# Nanobody substitutions against a DUF1857 domain protein

This site asks a binder to cover nonpolar side chains while accommodating the acidic residues around them, on a surface made of helix, strand and loop. The target is a DUF1857 domain-containing protein from Burkholderiaceae, and the binder is a 122-residue nanobody. Every structure and binding outcome here is a computed prediction, with no affinity measurement behind it.

Target sequence: MLELTHTLPVNRVNHPELTLEQLWSGLMLRVIEPTLFTVGLDRADILTQTNEGCRRALHFGEHVVHDTVTLVKHHRIEFVTDPTDNAPSGRLLIEVEGEVGDALKLTFSYATEFPEASNDEERGLLEMIKSAYMAADEDTIRIIREHALMVRH

Starting nanobody: QVQLVESGGGSVQPGGSLRLSCVVSGYTSDINLRGWFRQVPGKGLEWVSGIAWGQDYTYYADSVKGRFTISQDNAKNTVYLQMNSLKPEDTAMYYCAAFTLFLTKTLDDGYWGKGTQVTVSS

Predicted structure:
């Protein structure tokens, strides 16, 4: 089991301030158009959608992964990945903390089913994956900020 | 078929520098993570550095932070590892690897090069 939790500020010194509404709109963009956020993801099909979440089919080349997204507006989004032969099953929880300025933060919590590491090789792989998850989360905030700026003009 | 070919290994004195290259062919769009691992004879494989393909996000093991720099040239499908301030402890066979991040469960899910030897000694 890989478990990772980290918190990132949304607003940074010397950057335009992002509002809670803009942050949430960007997070919804990650849900409905995840190809803008996830490198290697070719297509996402939204199979069902309500105000409280959706079911998705995510295409990575020839592989298809399904997940269930549940959300509470302005507070949290949970992604639960179905168990498959091709991908680790798991959960990502994104939580919004604060409402304004430098109090506005995102906490990313992963619980991904990896085989238990039994040697240095397998531990090394898990360390690389954790580092890549943290980088992807930084990239998520960067992409949200870029889209918010484009809309403002 | 995805193939990875490393080059740039060699012998150097402590404090020296080397630059490793890894050319990737047969690449598909779903391969989105590339990295370097190393192995000292008689020991396990150790992760060194990784890069998200096309986005220049880089990450490093603690033992090499500040000394090693991973980079990429997307037009050449090539990943580089610039190794500075080399120590005897950096002596190892260095392997290039590529993965689909969200589809990887084990090392065997990745694509691996044959390795290039780096030797740091007086």
């Amino acid at each position: 089991m890989l478990e990772l939790t980290h918190t990132l500020p949304v607003n940074r010194v010397n950057h335009p301030e992002l509002t809670l509404e803009q942050l949430w709109s960007g997070l919804m963009l990650r849900v409905i158009e995840p190809t803008l956020f996830t490198v290697g993801l070719d297509r996402a099909d939204i199979l069902t959608q309500t105000n409280e979440g959706c079911r998705r089919a995510l295409h990575f080349g020839e592989h298809v992964v399904h997940d269930t997204v549940t959300l509470v507006k302005h507070h949290r989004i949970e992604f639960v990945t179905d168990p498959t032969d091709n991908a680790p099953s798991g959960r990502l929880l994104i939580e919004v903390e604060g409402e304004v300025g430098d109090a506005l933060k995102l906490t990313f919590s992963y619980a991904t089913e990896f085989p238990e590491a039994s040697n240095d090789e397998e531990r090394g792989l898990l360390e690389m994956i954790k580092s890549a998850y943290m980088a992807a989360d930084e990239d998520t905030i960067r992409i949200i900020r870029e889209h918010a700026l484009m809309v403002r003009h | 078929q995805v193939q990875l070919v490393e080059s740039g290994g060699g012998s150097v004195q402590p404090g020296g520098s080397l630059r490793l290259s890894c050319v990737v062919s047969g690449y598909t769009s779903d391969i989105n993570l590339r990295g370097w691992f190393r192995q000292v004879p008689g020991k396990g494989l150790e992760w060194v550095s990784g890069i998200a393909w096309g986005q220049d996000y880089t990450y490093y093991a603690d033992s090499v932070k500040g000394r090693f720099t991973i980079s990429q040239d997307n037009a050449k499908n090539t990943v580089y590892l610039q190794m500075n301030s080399l120590k005897p402890e950096d002596t190892a066979m260095y392997y290039c690897a590529a993965f689909t991040l969200f589809l990887t469960k084990t090392l065997d899910d990745g694509y691996w090069g044959k390795g290039t030897q780096v030797t740091v000694s007086s």

Numbering runs sequentially along each chain, without an antibody scheme. A script chooses the substitutions, all in the binder, and applies them to the incumbent, the best design so far.

## 1. D30->S + L33->I

I'd call D30->S + L33->I a predicted winner for binding. In CDR1, D30 only grazes target G40 and F60, whereas the smaller, uncharged serine rests against G40. I33 keeps leucine's contacts with target M128 and A132 and adds I129, so its branched shape may suit this nonpolar helix face. Neither substitution is isolated, and both enter the incumbent.

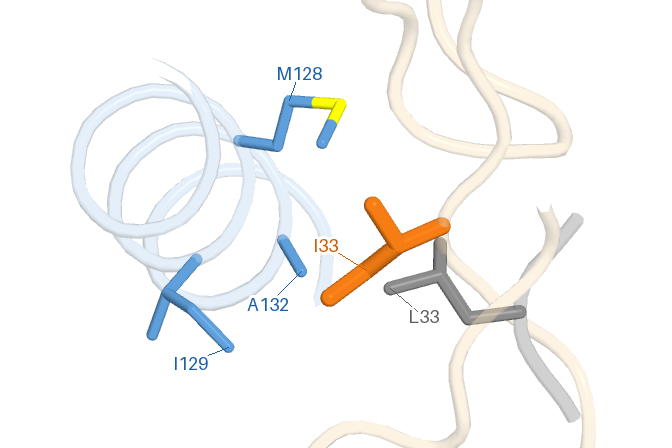
L33->I beside target M128, I129 and A132, with the old side chain gray, the new one orange and target residues blue. Only one of the repeated predictions is pictured each time, with dashes for its possible hydrogen bonds; the text follows the consensus of the predictions, so the two can differ.

## 2. S30->W

From what the model says, S30->W likely has little effect on binding. Tryptophan keeps serine's contact with target G40 and also reaches F60. The position apparently has room for a large ring but gains little from it. S30 stays.

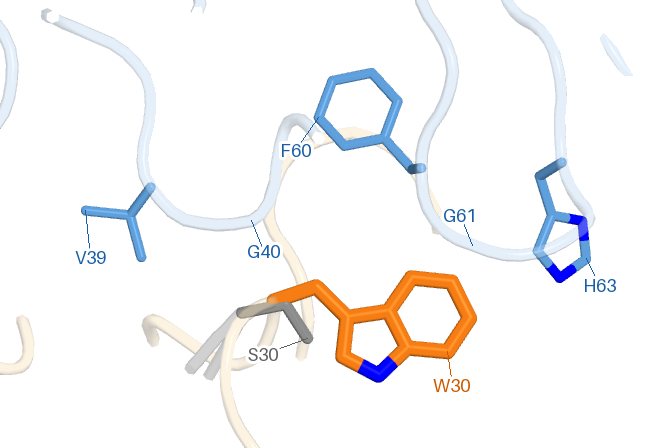
S30->W with target V39, G40, F60, G61 and H63.

## 3. N32->Y + I33->W

If N32->Y + I33->W is applied, predicted binding drops sharply. In the incumbent, N32 lies against target V39 and I33 against M128, I129 and A132. The variant has no reliable docked structure, so its contacts are unknown. Either large ring could crowd CDR1, and both are discarded.

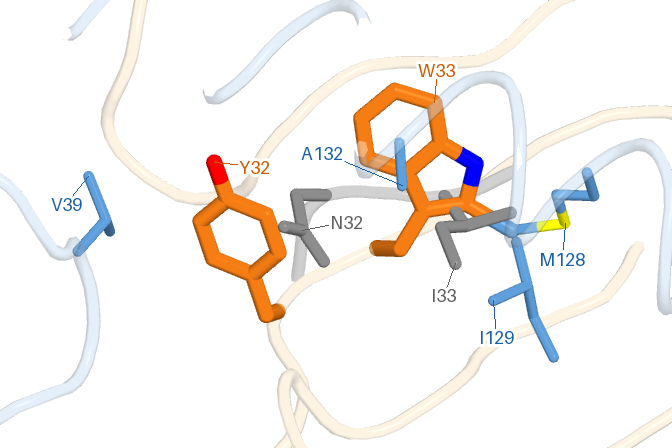
N32->Y + I33->W with target V39, M128, I129 and A132.

## 4. L103->P

Predicted binding by the L103->P variant trails the incumbent's. In CDR3, leucine touches target F60 and H63, while proline meets L58, F60 and V65 in a shifted pose. Binder I33 loses target A132, binder L101 loses target I129, and binder Y57 moves its hydrogen bond from target E138 to D139. Proline's constrained backbone may reshape the loop at the expense of helix packing. L103 stays.

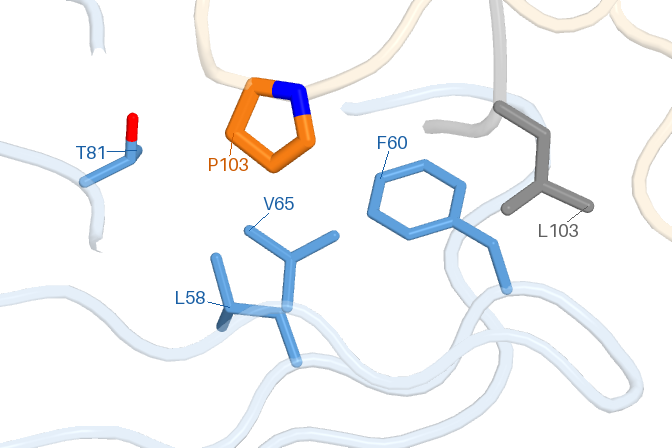
L103->P with target L58, F60, V65 and T81, the old binder laid onto the new pose.

## 5. T106->A

Against the incumbent, T106->A is predicted to underperform. Both side chains only brush target L125, so the contacts do not explain the loss. Threonine's hydroxyl or branching might help shape CDR3, and it is kept.

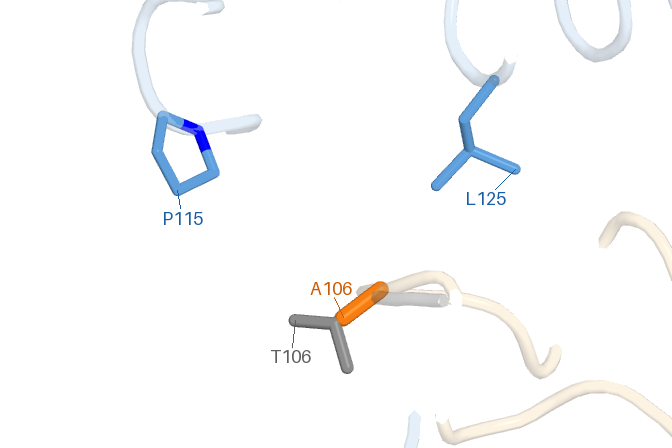
T106->A with target P115 and L125.

## 6. F99->D + L103->F

In the computational screen, F99->D + L103->F is predicted to weaken binding greatly. Binder F99 covers target L125 and M128, and L103 contacts target F60 and H63. No credible pose emerges for the variant. Burying a carboxylate against leucine and methionine is a plausible cause, though the bulkier F103 may contribute. Neither is kept.

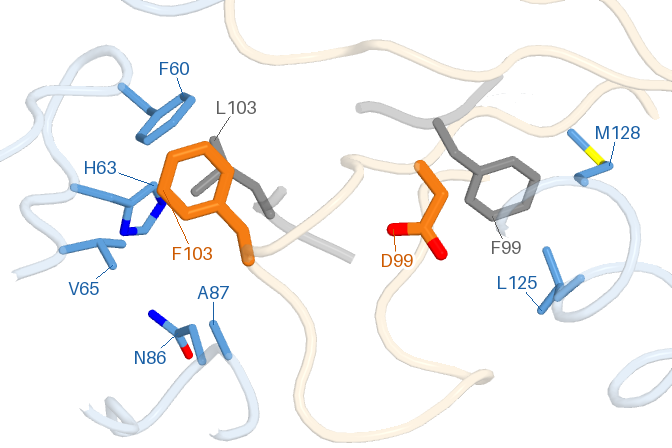
F99->D + L103->F with target F60, H63, V65, N86, A87, L125 and M128.

## 7. S30->D + G50->K

I'd call S30->D + G50->K a heavy loser for predicted binding. S30 contacts target G40, and G50 in CDR2 sits just within reach of target M128. The variant cannot be placed with confidence. The starting design docks with D30, so suspicion falls on lysine, which is long and charged where glycine has no side chain. The incumbent stands.

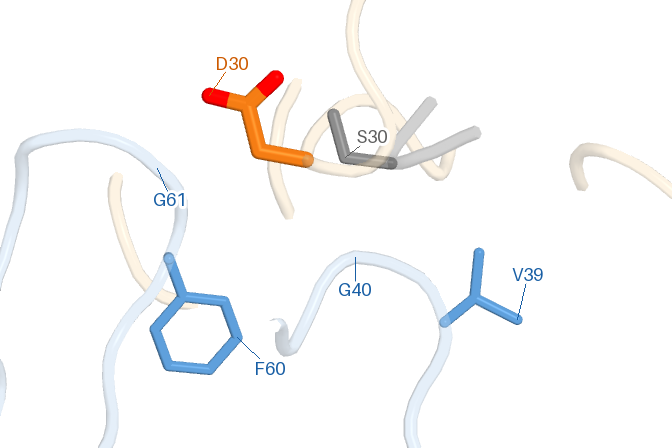
S30->D with target V39, G40, F60 and G61.

## 8. L107->T

From what the model says, L107->T likely enhances binding. This CDR3 leucine lies against target E121 and L125. Threonine keeps both contacts and adds a hydrogen bond to E121. Offering both a hydroxyl and a methyl group plausibly suits this boundary between acidic and nonpolar surface. T107 joins the incumbent.

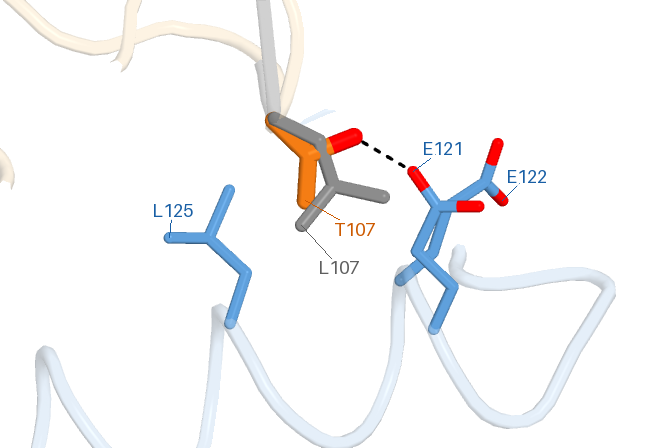
L107->T with target E121, E122 and L125.

## 9. Y57->S + K105->V

With Y57->S + K105->V applied, predicted binding goes down. In CDR2, Y57 contacts target A135 and E138 and hydrogen-bonds to the latter, while serine scarcely reaches A135. In CDR3, K105 bonds to the backbone of target T84 and lies along N86, A87 and P88. Valine instead meets target G90, with backbone hydrogen bonds to T112 and Y133.

The pose shifts, and binder S29 gains a hydrogen bond to target D42 while binder I33 loses target I129. Either shortened side chain could have released an anchor, and neither is kept.

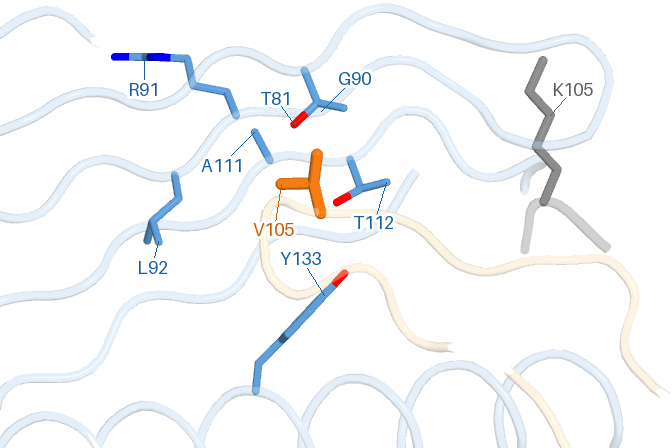
K105->V with target T81, G90, R91, L92, A111, T112 and Y133, the old binder laid onto the new pose.

## 10. Q55->S

Predicted binding by the Q55->S variant surpasses the incumbent's. This CDR2 glutamine contacts target A135 and D139 and hydrogen-bonds to D139, whereas serine only skims A135. The contacts alone do not explain the gain. Perhaps immobilizing and desolvating glutamine costs more than its bond returns. S55 is carried forward.

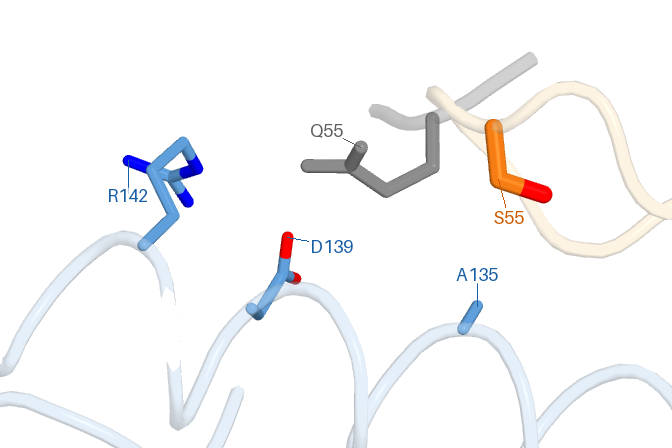
Q55->S with target A135, D139 and R142.

## 11. S30->V + L103->R

Against the incumbent, S30->V + L103->R is predicted to come out ahead. S30 by now only grazes target V39 and G40, and valine settles against G40. Arginine keeps leucine's contact with target H63 and trades F60 for N86. Binder F102 swaps target T38 for H63, and binder K105 gains a hydrogen bond to the backbone of target D85.

A long side chain with a polar tip may suit the approach to this polar loop, but the credit cannot be divided. Both substitutions are kept.

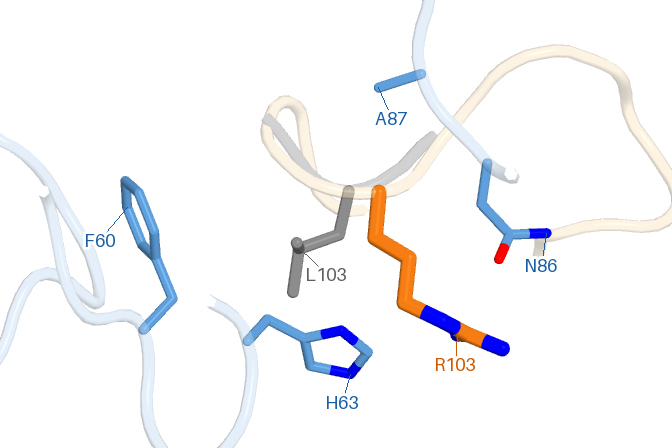
L103->R with target F60, H63, N86 and A87.

## 12. D109->V

In the computational screen, D109->V is predicted to weaken binding severely. The CDR3 aspartate hydrogen-bonds to target N86, which valine's side chain cannot do, and the variant has no trustworthy pose. The carboxylate probably helps hold CDR3 against this target loop. D109 stays.

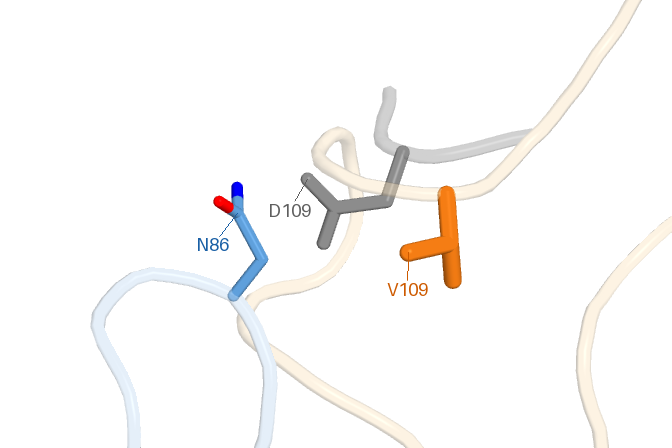
D109->V with target N86, the variant laid onto the earlier design's pose.

## 13. Y57->F + D109->N

I'd call Y57->F + D109->N a major loser for predicted binding. Binder Y57 now spans target S131, M134, A135 and E138, and phenylalanine lacks the hydroxyl that bonds to E138. Asparagine could still bond to target N86 but lacks aspartate's charge. Both changes are chemically modest, yet no dependable complex forms in the model. Either could be responsible, and both are discarded.

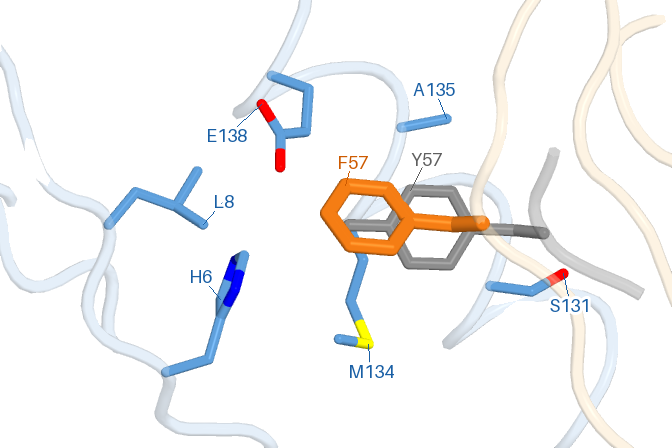
Y57->F with target H6, L8, S131, M134, A135 and E138.

## 14. Y57->M

From what the model says, Y57->M likely diminishes binding by a wide margin. Methionine supplies neither the flat ring that lies along the target helix nor the hydroxyl that bonds to target E138, and its complex is too uncertain to interpret. Every replacement tried here forfeits that hydrogen bond, though its role is never separated from the ring's. Y57 stays.

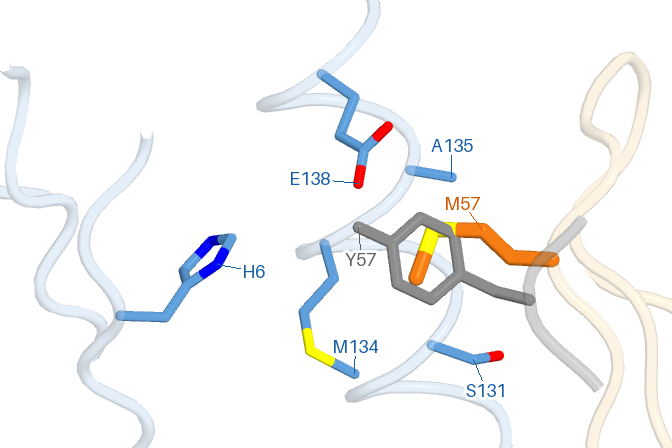
Y57->M with target H6, S131, M134, A135 and E138.

## 15. S29->W + R103->Y

If S29->W + R103->Y is applied, predicted binding falls. In CDR1, serine hardly reaches target V39 and G40, while tryptophan contacts G40 and D42. Tyrosine keeps arginine's partners, target H63 and N86. However, binder F102 returns from target H63 to T38, and binder K105 loses its bond to the backbone of target D85. This hints that arginine supports its neighbors' arrangement, though W29 could also be responsible. Neither substitution is kept.

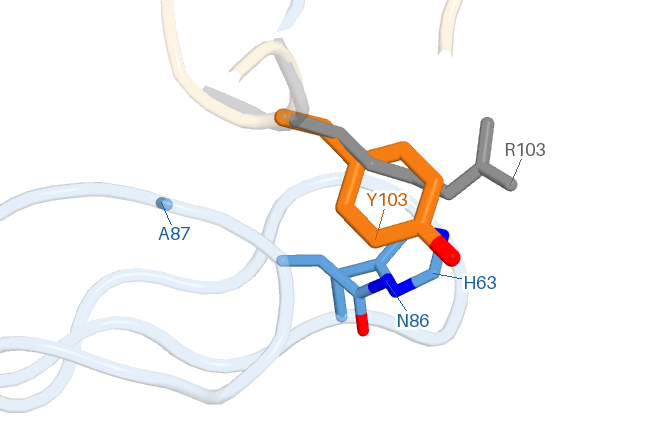
R103->Y with target H63, N86 and A87.

## The best design

Variant 11 is the best overall, carrying D30->V + L33->I + Q55->S + L103->R + L107->T relative to the start. It is predicted to bind far better than the starting nanobody, with a confidently modelled interface.

Final sequence: QVQLVESGGGSVQPGGSLRLSCVVSGYTSVINIRGWFRQVPGKGLEWVSGIAWGSDYTYYADSVKGRFTISQDNAKNTVYLQMNSLKPEDTAMYYCAAFTLFRTKTTDDGYWGKGTQVTVSS

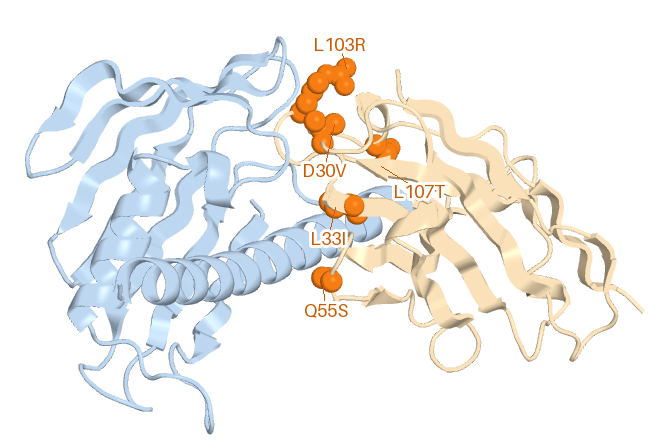
The whole final complex, with the target pale blue, the binder pale orange and side chains that differ from the start as orange spheres.

## What this target wants

The predictions favor nonpolar cover for the target helix around L125, M128, I129 and A132. Binder I33 and F99 provide it, along with F37, W47 and L101, which are never varied. At the acidic margins, they favor hydroxyl groups: binder T107 for target E121, and Y57, with its ring, for target E138.

At the target loop around N86, the predictions favor polar CDR3 residues: R103, K105 and especially D109. They also prefer threonine to alanine at binder position 106 and serine to glutamine at 55, while position 30 accepts a range of uncharged side chains.

They disfavor proline at binder position 103 and every replacement tried for Y57 or D109. On the weaker evidence of paired substitutions, they also argue against large rings at 32 and 33 and charges at 50 or 99.